The target, an HNH domain-containing protein: MTFRNKKLLDIARGQACVMCGNQDDTVVAAHSNLLEHGKGRGLKAHDGMHAWLCYVCHTEYDQGNKMDKAERREYILTAICKTYMELWNKELIGVK

The starting binder, a 118-residue nanobody: QVQLQESGGGLVQAGGSLRLSCAASGSTSSIVASGWYRQAPGKEREFVAAIIDSGNTKYADSVKGRFTISRDNAKNTVYLQMNSLKPEDTAVYYCAVYVYRRYMPIYWGQGTQVTVSS

This is the structural model for those sequences.
Amino acid sequence: MTFRNKKLLDIARGQACVMCGNQDDTVVAAHSNLLEHGKGRGLKAHDGMHAWLCYVCHTEYDQGNKMDKAERREYILTAICKTYMELWNKELIGVK
Amino acid sequence: QVQLQESGGGLVQAGGSLRLSCAASGSTSSIVASGWYRQAPGKEREFVAAIIDSGNTKYADSVKGRFTISRDNAKNTVYLQMNSLKPEDTAVYYCAVYVYRRYMPIYWGQGTQVTVSS
Repeated sequence: MTFRNKKLLDIARGQACVMCGNQDDTVVAAHSNLLEHGKGRGLKAHDGMHAWLCYVCHTEYDQGNKMDKAERREYILTAICKTYMELWNKELIGVK
Repeated sequence: QVQLQESGGGLVQAGGSLRLSCAASGSTSSIVASGWYRQAPGKEREFVAAIIDSGNTKYADSVKGRFTISRDNAKNTVYLQMNSLKPEDTAVYYCAVYVYRRYMPIYWGQGTQVTVSS
């Protein structure tokens, strides 16, 4: 069963993009496209496997042609890890 | 490195139009997106519009339908056509370019003033 949490994703509004640092109203919770994160046909990855990305950084990940496959993978993994660190540092998530 | 030169700002009456230009020079082949941001006195810088290499665009809700971003690849220039201007559009407008490198750094222009009088 794929983890879903709308409140977790909604936190991204108003945050800074973890890749470019820009803080604007385009930042969203952008899901990983990696299969090992639960991505499938018509199915988004695990909601924990997301990153705070602005429109440009998100669109470059999804549709850009500057990154090869290995670079694209490293890009999203880096972004997820940075987002995870921010969530903990800002005390936005916790352990029950 | 990328250098940006904005132009086209100025004073205009409400309802009028201006066209902003942003010419990029230097290492422009790594630019993956360009955009416009604005900052009014006492407010945070806000997103206005962006255009990516594919040609896809995004607009802030406050300018949708009135502003159009476009690009001339031969001139490495991005434009912002601003129509139906309102006093609340008064701000310094900044050109921004996103460069493909690790973490996708943004390069900013120095800004151009747009003043809309009522």

The target site combined a helical face (Tyr55, Val56, Cys57, Thr59, Glu60, Gln63, Glu71, Tyr75) with loops around Met19 to Thr26 and Asn65 to Met67. Numbering is sequential along each chain, not an antibody scheme. Every structure and every effect on binding described here was computed rather than measured.

The first step, Tyr98→Phe in the binder's CDR3, moved modelled binding neither up nor down to speak of. Tyrosine lay against target Cys20 and Val56 and hydrogen-bonded to Asn22. Phenylalanine kept the packing without the bond, suggesting that the hydroxyl added little. Only improvements were carried forward, so the parent sequence, meaning the best design so far, stayed as it was.

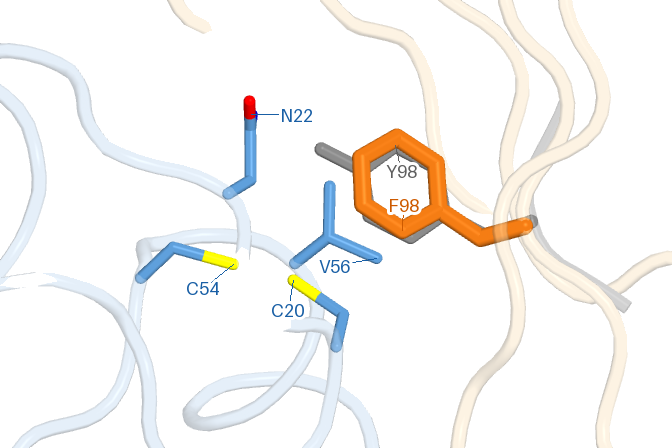
Tyr98→Phe, with the old side chain gray, the new one orange, and target Cys20, Asn22 and Val56 blue. Only one of the repeated predictions is pictured each time, with dashes for its possible hydrogen bonds; the description keeps to bonds found in a majority of the models.

Predicted affinity for Ala50→Gly, in CDR2, went down sharply. Alanine only grazed target Tyr55 and Val56, yet the variant could not be placed reliably on the target. Such light contact hardly explains the loss; glycine may have loosened the strand supporting CDR2.

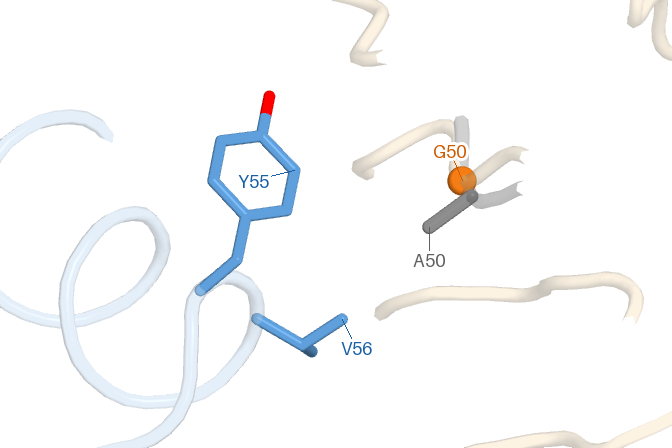
Ala50→Gly beside target Tyr55 and Val56.

The Ile106→Lys variant, in CDR3, was predicted to lose affinity. Isoleucine had rested on target Cys20 and Asn22, and lysine gave no dependable binding geometry. A flexible, charged side chain was probably a poor substitute for that nonpolar packing.

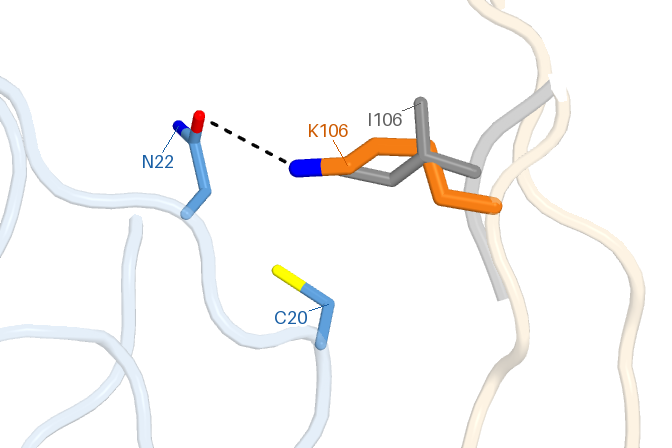
Ile106→Lys beside target Cys20 and Asn22.

Computed affinity after Tyr103→Asp, also in CDR3, was essentially unchanged. The ring had covered target Met19, Thr78 and Lys82, whereas aspartate just brushed Met19 and Cys20. Substantial as it looked, that aromatic contact seemed dispensable.

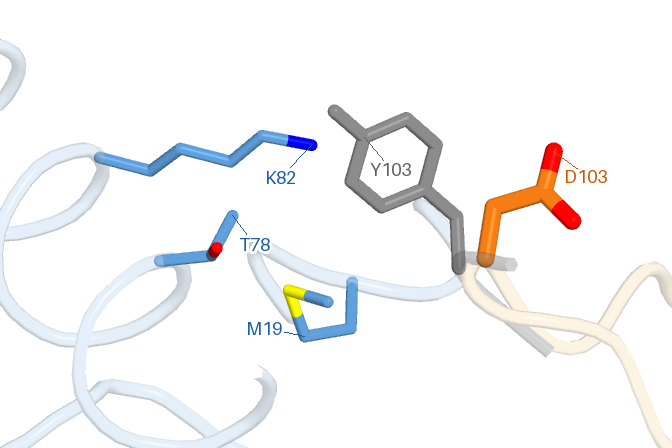
Tyr103→Asp with target Met19, Thr78 and Lys82.

The Tyr103→Gln + Ile106→Asp form was modelled to grip far less tightly, and no trustworthy complex emerged. Since position 103 had tolerated losing its ring, the likelier cause was a carboxylate where isoleucine had met target Cys20 and Asn22, though neither change was tested alone.

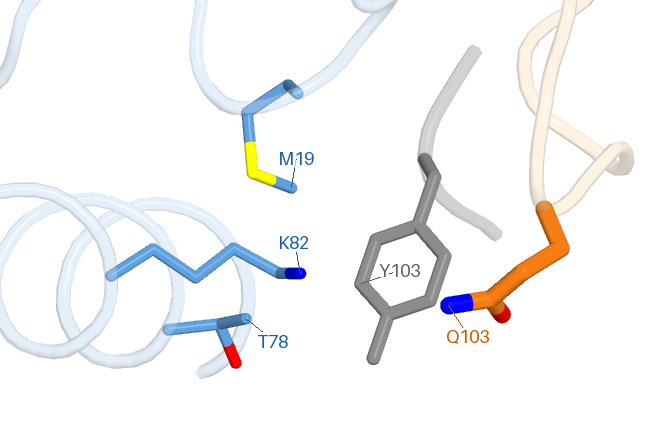
Tyr103→Gln laid onto the earlier design's pose, with target Met19, Thr78 and Lys82.

Per the model, binding after Tyr98→His moved upward, and this became the parent sequence. Histidine still lay against target Cys20 and Val56, without the bond to Asn22. Binder Tyr100 gained a hydrogen bond to the backbone of target Lys66, while binder Ile52 and Ile106 came away from target Thr59 and Cys20, respectively. Phenylalanine had shed the same bond without benefit, so the smaller, polar ring may simply have fitted better.

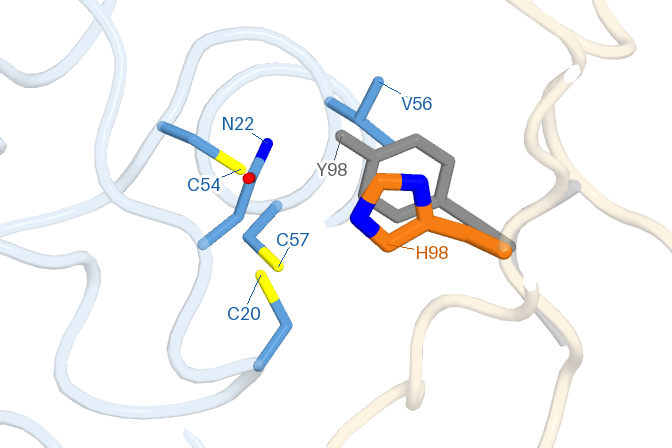
Tyr98→His among target Cys20, Asn22, Val56 and Cys57.

Predicted affinity for Ile52→Met, in CDR2, went up, and the change was kept. Isoleucine had touched target Tyr55 and Val56; methionine also reached Thr59 and Glu60, a helical turn further along. Its longer, unbranched chain presumably followed the helix surface better, outweighing the lost packing of binder Tyr37 against target Asn22.

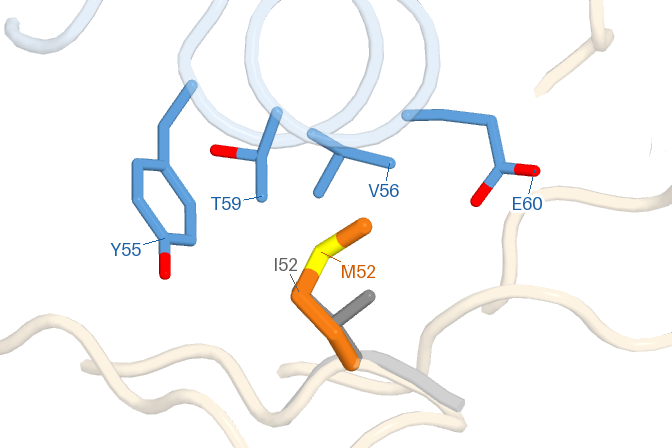
Ile52→Met against target Tyr55, Val56, Thr59 and Glu60.

The Ser29→Val + Asn56→Ser variant was predicted to roughly keep the affinity of the parent sequence. In CDR1, valine gave up a faint contact with target Lys66. In CDR2, serine lost asparagine's hydrogen bond to target Gln63 and only skimmed Tyr55, hinting that this bond was worth little.

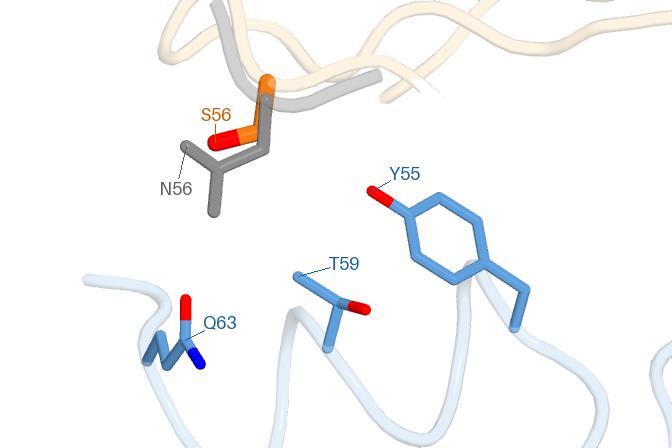
Asn56→Ser near target Tyr55, Thr59 and Gln63.

Computed affinity after Asp53→Asn + Tyr100→Gln was reduced. Neutralizing the CDR2 aspartate removed its salt bridge to target Lys66. In CDR3, glutamine preserved tyrosine's packing and backbone hydrogen bond with that lysine but lost the bond to target Glu71. Either loss could have been responsible.

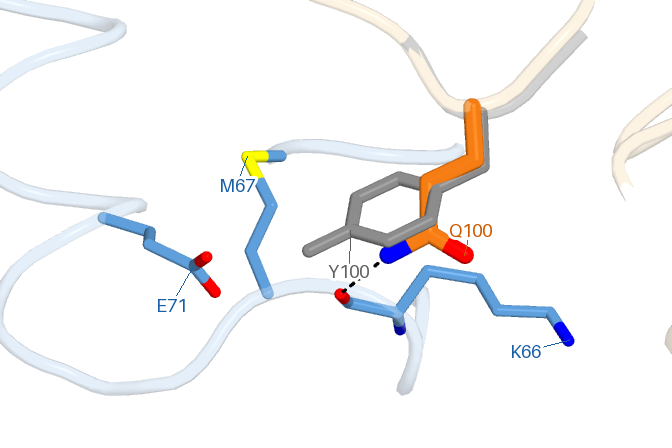
Tyr100→Gln with target Lys66, Met67 and Glu71.

The Asn56→Ala + Met104→Val form gripped far less tightly in the model. Methionine in CDR3 had spanned target Cys57, Glu60 and Tyr75, and the shorter, branched valine no longer reached Glu60. Alanine lost the bond to target Gln63, but so had serine without evident cost, which made position 104 the stronger suspect.

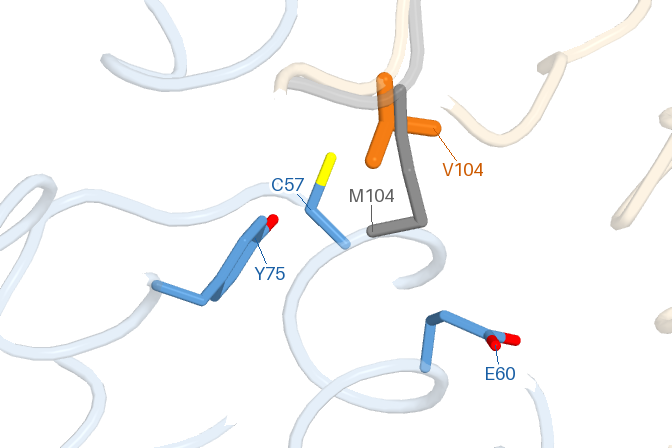
Met104→Val against target Cys57, Glu60 and Tyr75.

Predicted affinity for Lys58→Trp + His98→Leu fell steeply. The CDR2 lysine had lain along target Thr26 and Tyr55, and histidine against Cys20 and Val56. With no credible pose for the variant, crowding by tryptophan could not be distinguished from a poor fit of leucine.

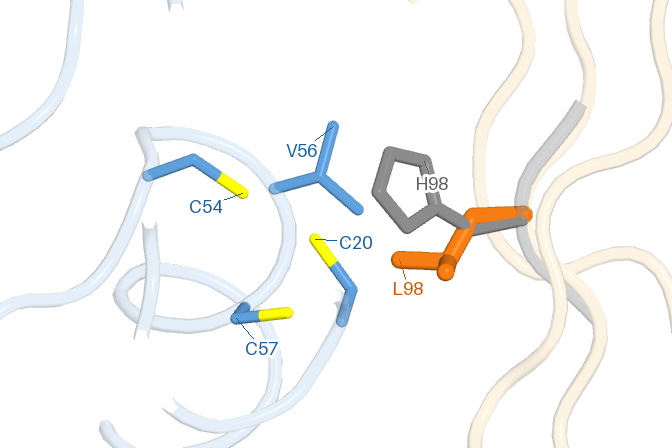
His98→Leu laid onto the earlier design's pose, with target Cys20, Val56 and Cys57.

The Asn56→Asp variant was expected to hold about the same affinity. Aspartate traded the hydrogen bond to target Gln63 for glancing contact with Tyr55 and Gln63. As a lone change, it gave cleaner evidence that the bond was optional.

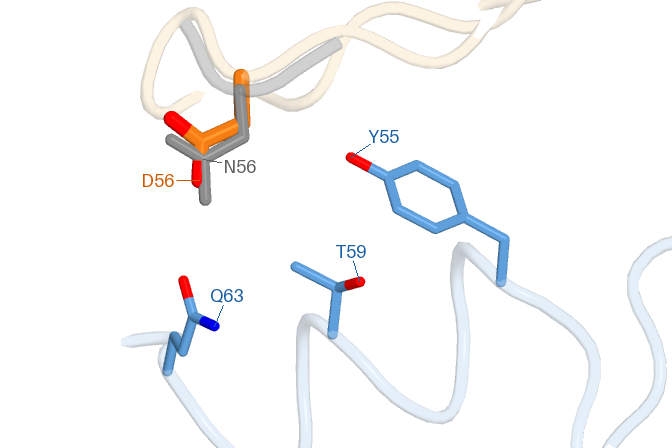
Asn56→Asp near target Tyr55, Thr59 and Gln63.

Modelled affinity after Ser34→Met, in CDR1, was about unchanged. Neither residue engaged the target consistently. Binder Val32 and Tyr37 picked up packing against target Glu60 and Asn22, respectively, to no apparent benefit.

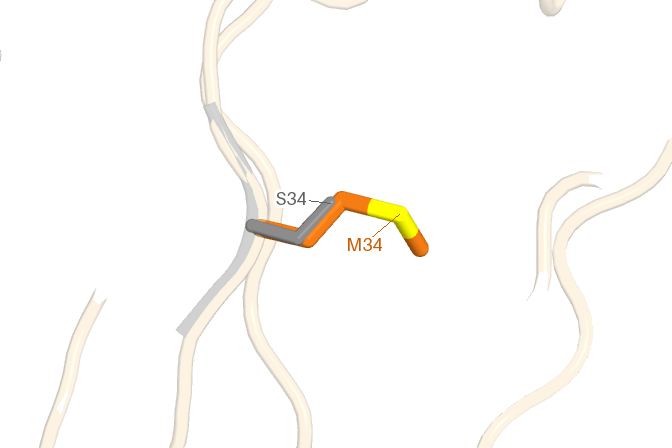
Ser34→Met, with no target residue close enough to draw.

The Ser30→Asn + Pro105→Arg form was predicted to grip more tightly, and both changes entered the parent sequence. The CDR1 asparagine only grazed target Lys66, and the CDR3 arginine lost proline's faint touch on target Cys20, so direct contacts did not explain the gain. Their neighbors shifted, however: binder Ser29 gained a backbone hydrogen bond to target Lys66, binder Val32 met target Glu60, and binder Tyr100 settled on target Met67. Meanwhile the binder lost the Asp53 salt bridge and Tyr100's hydrogen bonds to target Lys66 and Glu71. The loops may have reseated, but neither change can be credited alone.

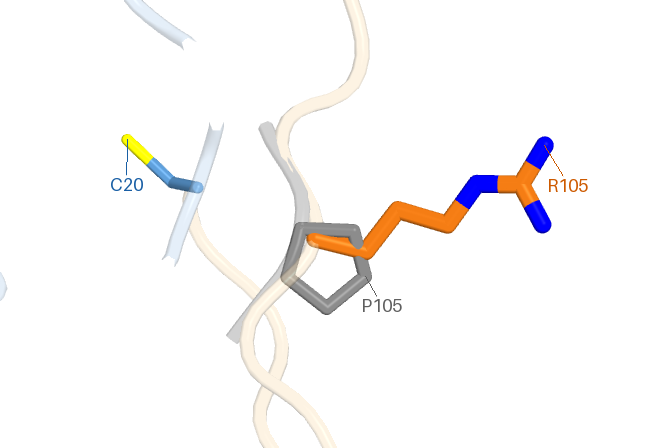
Pro105→Arg near target Cys20.

Per the model, binding after His98→Pro + Ile106→Arg moved downward. Proline held target Val56 but let go of Cys20, while arginine reached both Cys20 and Asn22. Proline lacks a backbone NH and may have disturbed the base of CDR3, and charge at 106 was again a possible liability.

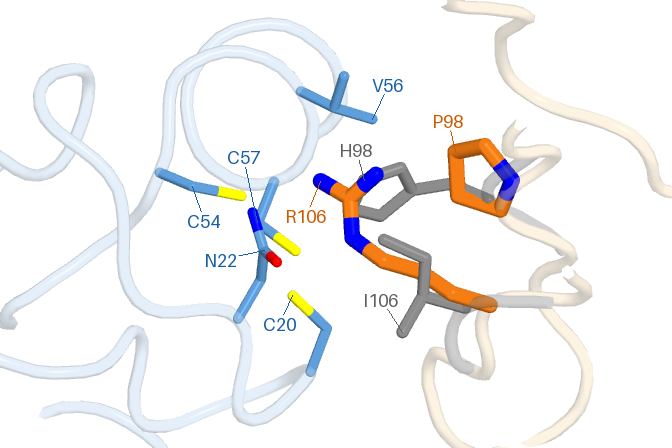
His98→Pro + Ile106→Arg with target Cys20, Asn22 and Val56.

Predicted affinity for His98→Lys dropped a long way. Lysine still contacted target Cys20 and Val56, and binder Asp53 regained its salt bridge, although binder Ala50 left target Tyr55. The cost plausibly came from burying a charge against a largely nonpolar patch.

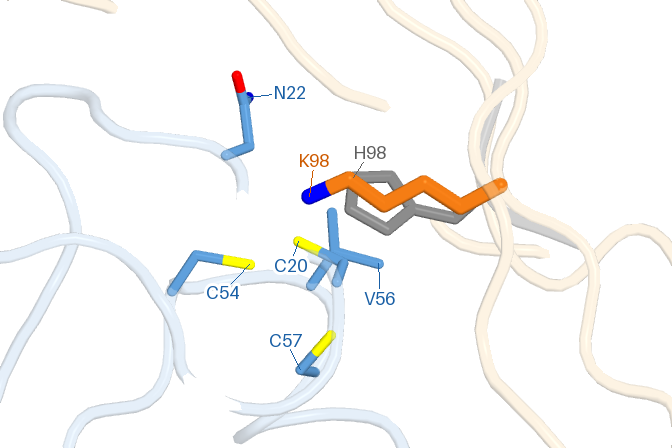
His98→Lys among target Cys20, Cys54, Val56 and Cys57.

The Asn56→Gln + Tyr100→Phe variant roughly matched the parent sequence in computed affinity. Glutamine hydrogen-bonded to target Tyr55 instead of Gln63. Phenylalanine sat on target Met67 and Tyr75 just as tyrosine had, suggesting that the hydroxyl was unnecessary in this arrangement.

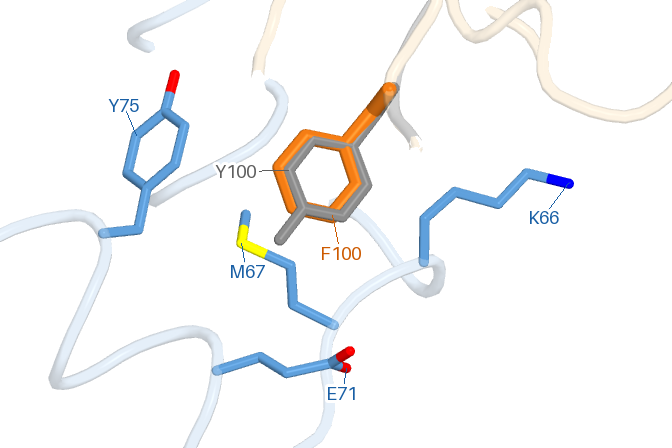
Tyr100→Phe with target Lys66, Met67, Glu71 and Tyr75.

Expected affinity after Ile31→Gln, in CDR1, was much the same. Both side chains made only marginal contact with target Lys66. That lysine regained its salt bridge with binder Asp53 and lost its packing with binder Val32.

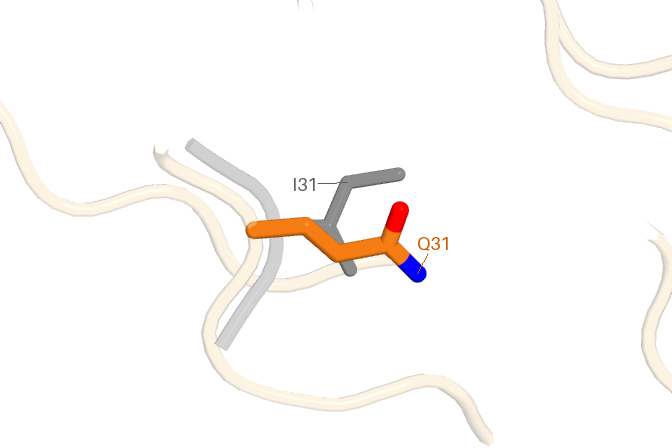
Ile31→Gln, with no target residue near enough to show.

The His98→Ile + Met104→Ile form was modelled to hold the target far more weakly, and its placement was uncertain. Both original residues had touched target Cys20 and the neighboring helix. Branching near the backbone may have suited neither spot, but the two effects could not be separated.

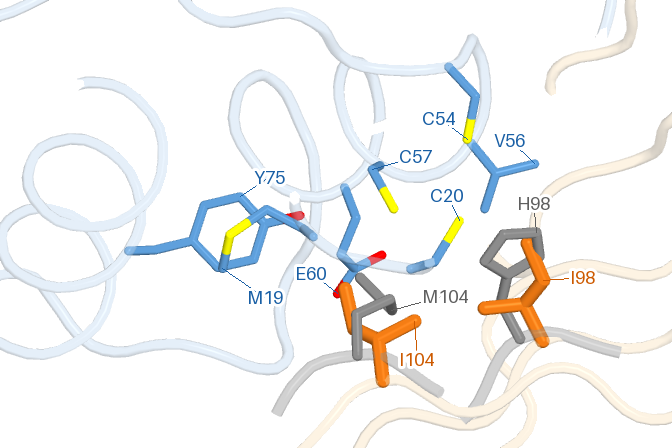
His98→Ile + Met104→Ile with target Cys20, Val56, Cys57, Glu60 and Tyr75.

The best design overall carried Ser30→Asn + Ile52→Met + Tyr98→His + Pro105→Arg. It had a confidently modelled interface and was predicted to bind far better than the starting nanobody.

Its sequence: QVQLQESGGGLVQAGGSLRLSCAASGSTSNIVASGWYRQAPGKEREFVAAIMDSGNTKYADSVKGRFTISRDNAKNTVYLQMNSLKPEDTAVYYCAVHVYRRYMRIYWGQGTQVTVSS

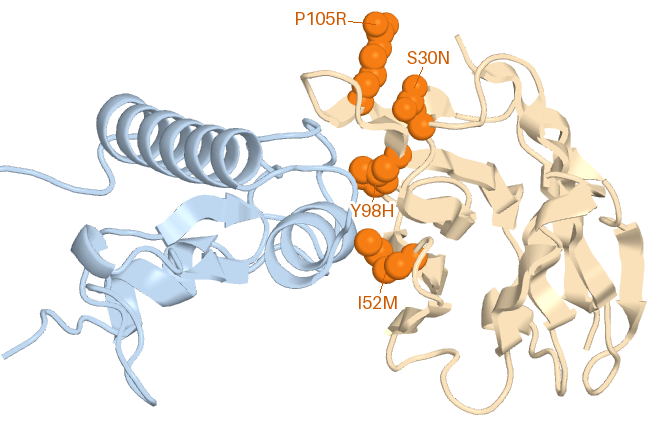
The whole final complex, with the target pale blue, the binder pale orange, and side chains that differ from the start as orange spheres.

Taken together, the predictions favored close, uncharged packing over target Cys20 and the helix from Tyr55 to Glu60. On the binder, that meant a compact histidine ring at 98, a long, flexible methionine at 52, and alanine rather than glycine at 50. It also meant keeping Ile106 against target Asn22 and, judging from paired changes, Met104 against target Cys57, Glu60 and Tyr75, probably with an aromatic ring at binder position 100. The binder's Asn30 and Arg105 were supported only as a pair. Framework Tyr37, Phe47 and Trp108 met the target loop from Asn22 to Thr26 but were never varied.

Binder positions 29, 31, 34, 56 and 103 tolerated substitution, and individual hydrogen bonds were often expendable. The predictions argued most directly against glycine at 50 and lysine at 98 or 106. Less certainly, they also disfavored other charges at 106, aliphatic residues or proline at 98, and branched replacements for Met104.